The target is a methylated-DNA-protein-cysteine methyltransferase related protein from Bacillales.

Target sequence: MEDFTERVVTILKEVPAGTVASYGQIARLAGNPRAARQVARVLHSMSRKHGIPWHRIVSAKGEIVIRNGEAAFEQEERLLEEGVPVIAGKRVDMERYKWDPGNDELPPHTR

Starting binder: MTREELKAKVEFAAGIFLYFVGRLPEGKLELRETVRRYLSGEASAEDVEKRINVVEFMEMVVKRQGRKLREAIRALEASQ

The predicted pose of the binder on its target:
Amino acid sequence: MEDFTERVVTILKEVPAGTVASYGQIARLAGNPRAARQVARVLHSMSRKHGIPWHRIVSAKGEIVIRNGEAAFEQEERLLEEGVPVIAGKRVDMERYKWDPGNDELPPHTR
Amino acid sequence: MTREELKAKVEFAAGIFLYFVGRLPEGKLELRETVRRYLSGEASAEDVEKRINVVEFMEMVVKRQGRKLREAIRALEASQ
């Protein structure tokens, strides 16, 4: 049985370039809809691992909320390079860019 | 790659470059304010150091995007 961190990482790898997801969306997909803050902690601890698209995760309002200023600008850079505009240096249009996976696009949640 | 696709790449790269050029003054203003607060005892030397690091990182991003824009321009020139 995968633990929550493993499920979060698996789901993160599925977020396509050119889209974003919220911390709460990832938590829900990973099987614990109340764990958005745990998703943020997983991202903080694992954001520098090769191949994890940490930059595609924003708040539910589409905001870049990383407190480290260098990492926040790196997130902006990566999003812009994928064609996702960042408005006023802080915000992505979630209506346009939020990832909309079908239920069968993701691994089944735990059993 | 078609010439039209190469032109689009130049426009895209220029947009990103100019975006970050436009962000640099914000970082510089924040550093200036943090220095003011440090001199008045409202911020620490560490706070200033962190702001210096951010400005230097922003400058590095601007330089990187400038190189990408130059590469796009060269690719378009080579297609002529």

All structures and binding effects here are computed, and none is measured in an experiment.

Problem: What does M58F do? Met58, on the binder's second helix, rests against the target's Phe73.

Solution: Computed binding goes down sharply, and the model cannot place the binder reliably. A rigid ring may lack room among these neighbours. The starting design remains the parent, the best so far, on which the next round builds.

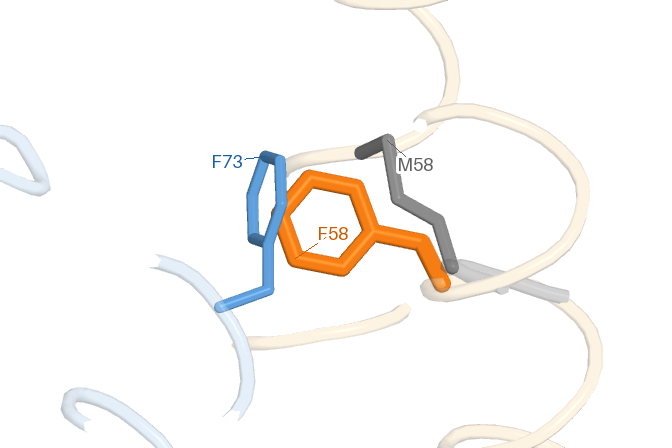
M58F near target Phe73, overlaid on the parent's pose, with the old side chain gray, the new one orange and the target blue. Each close-up shows one of several predicted models, with close polar atoms joined by dashes; a bond that most other predictions lack is treated as absent in the text.

Problem: How does R64A fare? Arg64, also on the second helix, forms a salt bridge with the target's Glu77.

Solution: The change is predicted to destabilize the complex severely, leaving its arrangement uncertain, and is dropped. Alanine has neither arginine's reach nor its charge, so the lost bridge is the likely cause.

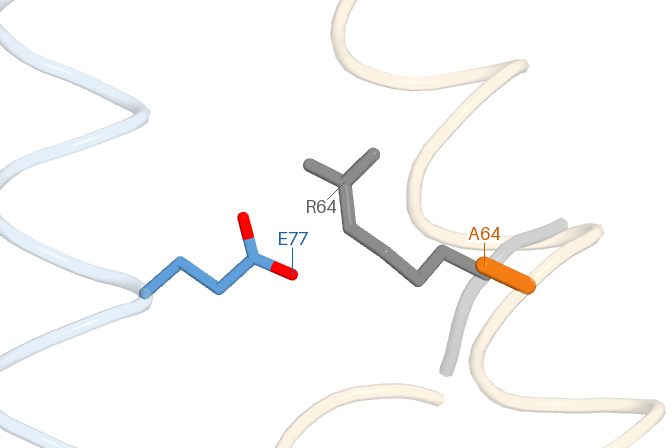
R64A near target Glu77, overlaid on the parent's pose.

Problem: What about F20R/M58L/V61R? Phe20, on the first helix, lies against target Phe73, Glu76, Glu77 and Leu80. Met58 touches target Phe73, and Val61 meets target Glu77.

Solution: Computed binding falls steeply, with no dependable pose, so the parent stays. Arginines might seem suited to an acidic surface, but here they replace greasy side chains that probably need to fit snugly.

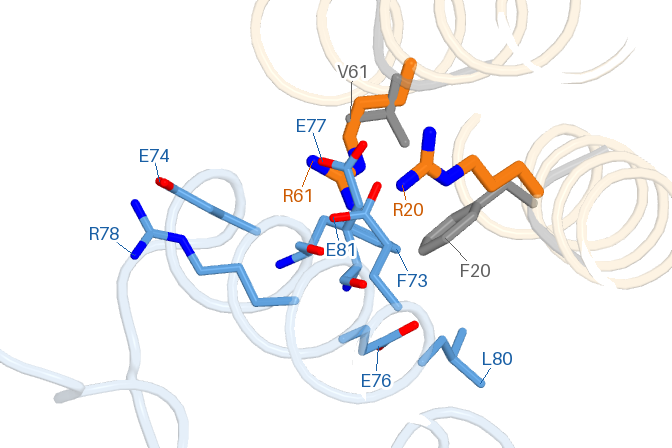
F20R and V61R near target Phe73, Glu77 and Leu80, overlaid on the parent's pose.

Problem: What follows from F12H/F57P/R64F? Phe12, on the first helix, covers target Glu81 and Gly83. Phe57, on the second, contacts target Glu70, Phe73 and Glu74, while Arg64 pairs with target Glu77.

Solution: A large destabilization is predicted, and the parent is kept. No clear binding mode emerges. Proline tends to disrupt helices and phenylalanine cannot form a salt bridge, so there are several suspects.

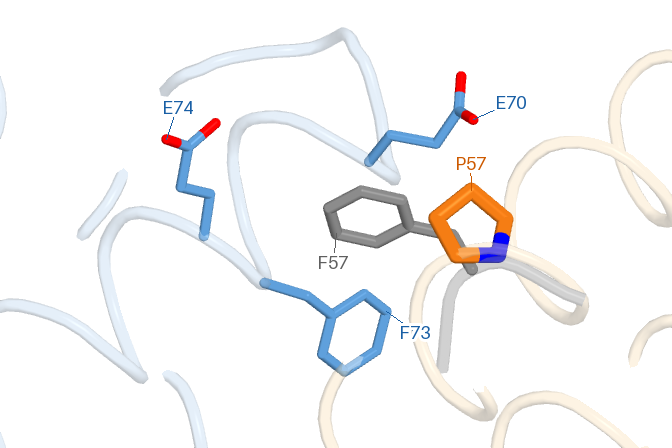
F57P near target Glu70, Phe73 and Glu74, overlaid on the parent's pose.

Problem: Next is F20E/R23N/F57Y. Phe20 and Phe57 both touch target Phe73, as does first-helix Arg23, which also bridges to target Glu76. Which way does it go?

Solution: Computed binding goes down, the placement is unreliable, and the set is discarded. Adding a negative charge and removing a positive one plausibly hurts beside so many glutamates. The tyrosine cannot be judged separately.

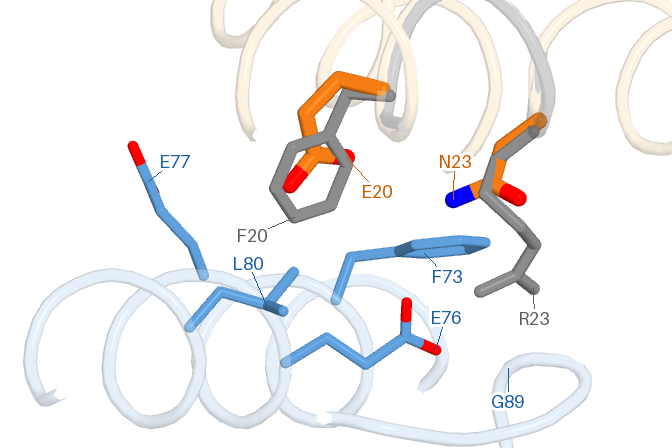
F20E and R23N near target Phe73, Glu76 and Glu77, overlaid on the parent's pose.

Problem: What does Y19H do? Tyr19, on the first helix, lies against target Glu76 and Leu80, and hydrogen-bonds to Glu76 and the backbone of target Gly89.

Solution: It is predicted to stabilize the complex, and becomes the parent. His19 keeps the Glu76 hydrogen bond and the Leu80 contact but gives up Gly89. The smaller ring may fit more comfortably, though the contacts alone don't explain the gain.

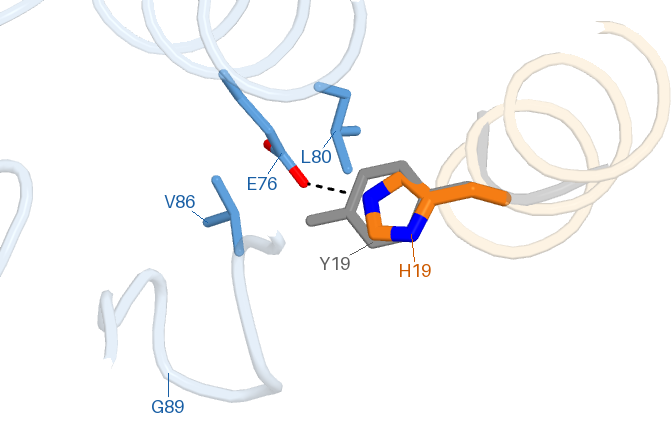
Y19H with target Glu76, Leu80 and Gly89.

Problem: How does F12Y/F57M/R64A compare? These change the ring over target Glu81, the ring against target Phe73, and the arginine paired with target Glu77.

Solution: Computed binding drops far below the parent's, with no trustworthy pose, and nothing carries forward. R64A was damaging alone and may be enough to account for this.

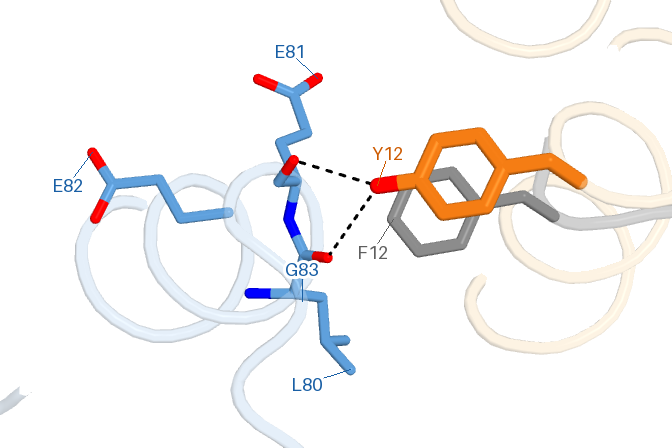
F12Y with target Glu81 and Gly83.

Problem: What happens with F12L alone, at the position touching target Glu81 and Gly83?

Solution: The complex is predicted to be less stable, so Phe12 stays. Leu12 only grazes target Leu80 and Glu81. Greasiness alone seems insufficient: a broad, flat ring probably covers this end of the target helix better.

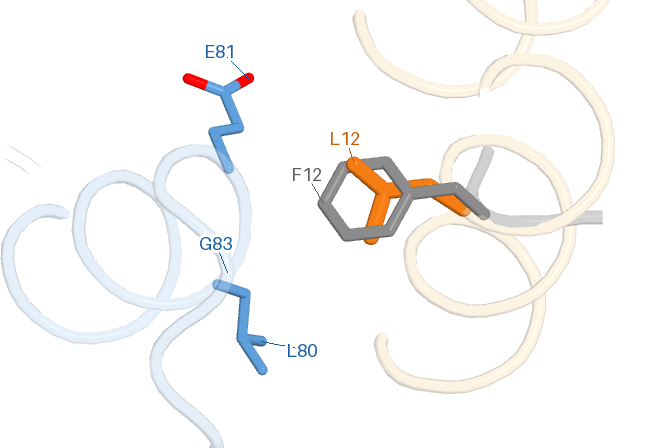
F12L with target Leu80, Glu81 and Gly83.

Problem: And F20G/R23A/F57L? In this parent, Phe20 contacts target Glu76, Glu77 and Leu80. Arg23 bridges to Glu76, and both it and Phe57 touch target Phe73.

Solution: Down goes computed binding, by a wide margin, and the parent stands. The model finds no convincing arrangement. Every replacement is smaller, which likely strips away packing along with the salt bridge.

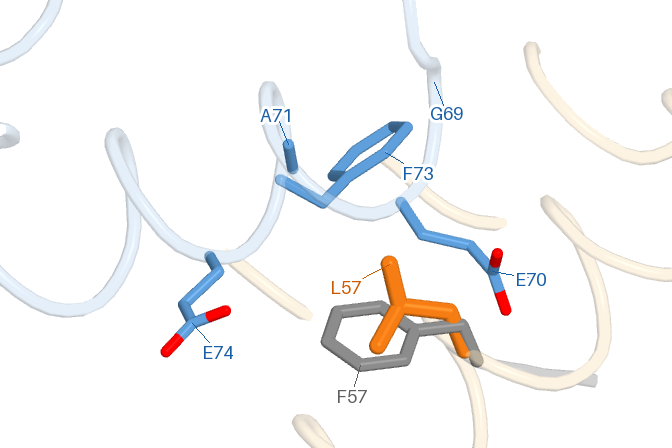
F57L near target Glu70, Phe73 and Glu74, overlaid on the parent's pose.

Problem: What does A14Q/F17Y/F57Y bring? Ala14 and Phe17, on the first helix, make no consistent contact with the target. Phe57 sits against target Glu70, Phe73 and Glu74.

Solution: Computed binding goes up, and all three changes join the parent. Tyr57 touches the same residues, while Gln14 and Tyr17 stay off the interface. A hydroxyl may suit the acidic surroundings, but the contacts show no clear cause and no single change can claim the gain.

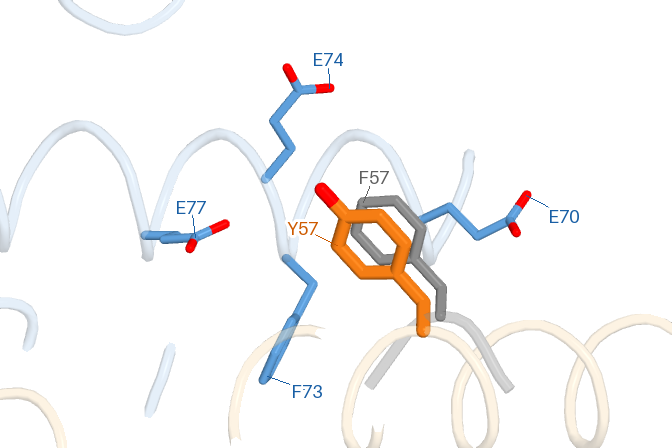
F57Y with target Glu70, Phe73 and Glu74.

Problem: What comes of F12Y/F20K/R64Y? Phe12 covers target Glu81, Phe20 spans target Phe73 to Leu80, and Arg64 pairs with target Glu77.

Solution: The set is predicted to destabilize the complex heavily and is rejected. Its pose is unresolved, but losing both a central ring and a salt bridge resembles earlier setbacks.

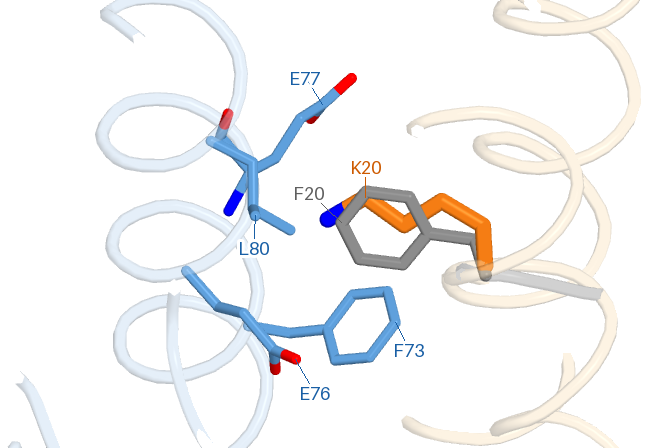
F20K near target Phe73, Glu77 and Leu80, overlaid on the parent's pose.

Problem: How about F12M/Y57F/K68R? Phe12 lies on target Glu81 and Gly83, Tyr57 on target Glu70, Phe73 and Glu74, and second-helix Lys68 forms a salt bridge with Glu81.

Solution: Computed binding goes down a long way, leaving the parent in place. Phe57 keeps those contacts and Arg68 keeps the bridge, but Met12 just brushes Glu81. That echoes F12L and points toward position 12, although the other changes may contribute.

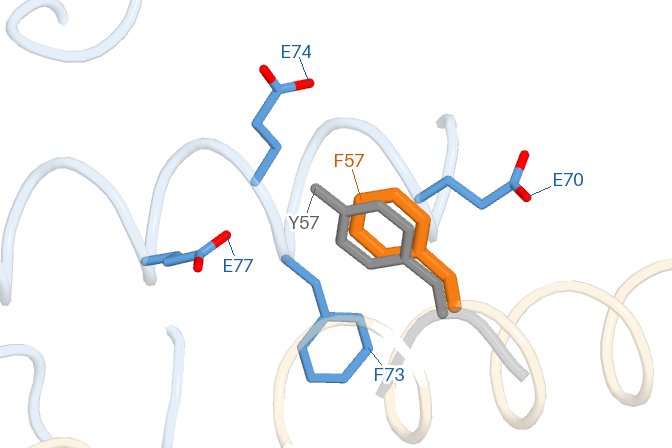
Y57F with target Glu70, Phe73 and Glu74.

Problem: Where does F12K/L31F/N53Y lead? Besides Phe12 on target Glu81 and Gly83, it changes Leu31, which has no regular target contact, and Asn53, which skims target Glu70.

Solution: A much less stable complex is predicted, and the set is dropped. Lys12 hydrogen-bonds to the Glu81 backbone but loses the ring's packing, probably a poor trade. Phe31 stays off the interface, and Tyr53 still only skims Glu70.

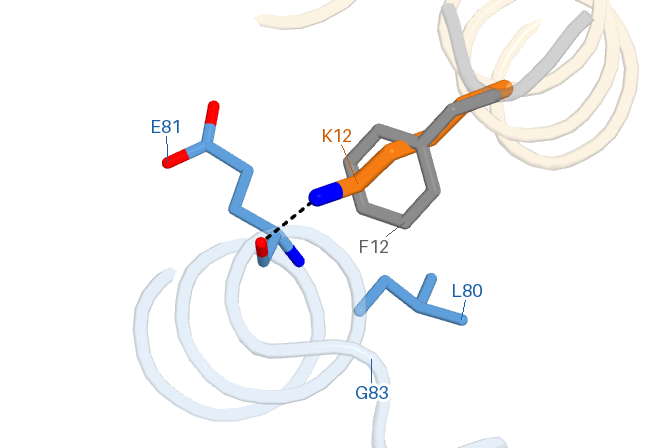
F12K with target Leu80, Glu81 and Gly83.

Problem: What about F12K/V54S/L69F? Phe12 again starts on target Glu81 and Gly83. On the second helix, Val54 touches target Gly69, while Leu69 has no lasting target contact.

Solution: Computed binding goes down, so the parent holds. Lys12 now rests on Glu81 as well as bonding to its backbone, but Gly83 remains uncovered. Ser54 makes only glancing contact with target Glu70, and Phe69 stays off the interface. Lost packing at 12 or 54 could be responsible.

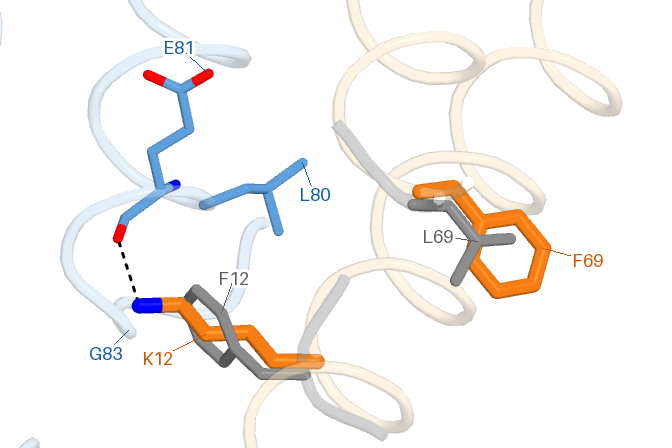
F12K and L69F, shown with target Leu80, Glu81 and Gly83.

Problem: What does V54A/M58F/V61A do along the second helix? Val54 touches target Gly69, Met58 touches target Phe73, and Val61 meets Phe73 and target Glu77.

Solution: Together they are predicted to stabilize the complex, giving a new parent. Ala54 and Phe58 both press on Phe73, while Ala61 hardly reaches Glu77. Tyr57 gains a hydrogen bond to Glu77 and leaves target Glu74, and Phe20 loses contact with Phe73 and target Glu76. M58F alone lowered computed binding in the starting design, so the alanines may make room for its ring, though the parent has also changed since then.

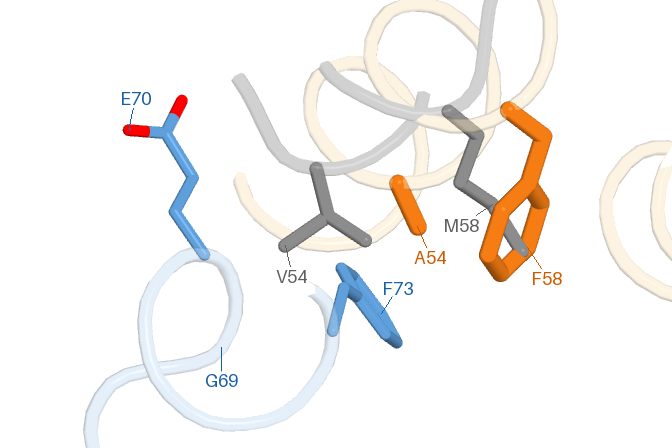
V54A and M58F with target Gly69, Glu70 and Phe73.

Problem: What happens with H19Y/A54V/F58M, which restores starting residues? His19 contacts target Glu76 and Leu80, and Ala54 and Phe58 lie against target Phe73.

Solution: Computed binding goes down sharply, and the reversals are discarded. Tyr19 keeps the Glu76 hydrogen bond, Val54 returns to target Gly69, and Met58 still touches Phe73. Some contacts appear elsewhere, including Phe20 on Phe73, so more contacts need not mean a better fit. With Ala61 still present, methionine may leave a gap that the ring filled.

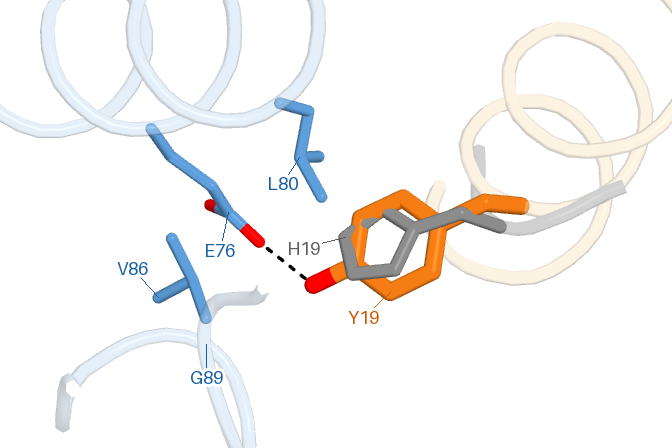
H19Y with target Glu76, Leu80 and Gly89.

The best design overall comes from round 15 and carries A14Q/F17Y/Y19H/V54A/F57Y/M58F/V61A. Its computed binding is far above the start's, and its interface is predicted with confidence.

Final binder: MTREELKAKVEFAQGIYLHFVGRLPEGKLELRETVRRYLSGEASAEDVEKRINAVEYFEMAVKRQGRKLREAIRALEASQ

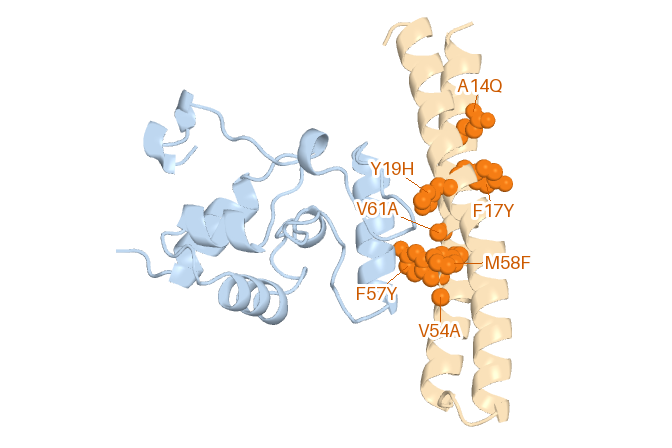
The final complex, with the target pale blue, the binder pale orange and side chains that differ from the start as orange spheres.

The predictions favor a binder that combines close packing with charge pairing along the target's acidic helix. Binder Ala54, Tyr57 and Phe58 gather around target Phe73, with a small residue at 61 alongside. Binder Ile16 and Phe20 cover target Leu80, and Phe12 lies over target Glu81 and Gly83.

For the target's glutamates, the predictions favor positive charges and hydrogen-bond donors: binder His19 and Arg23 for Glu76, Tyr57 and Arg64 for Glu77, Lys68 for Glu81, and Gln65 between Glu77 and Glu81.

They disfavor replacing Phe12 with leucine, removing Arg64, or putting a ring at 58 with no other adjustment. Sets that alter Phe12, Phe20 or Arg23, or put proline in the second helix, also lower computed binding, though the blame there is shared. Even on this acidic target, trading a well-packed ring for a positive charge is not favored.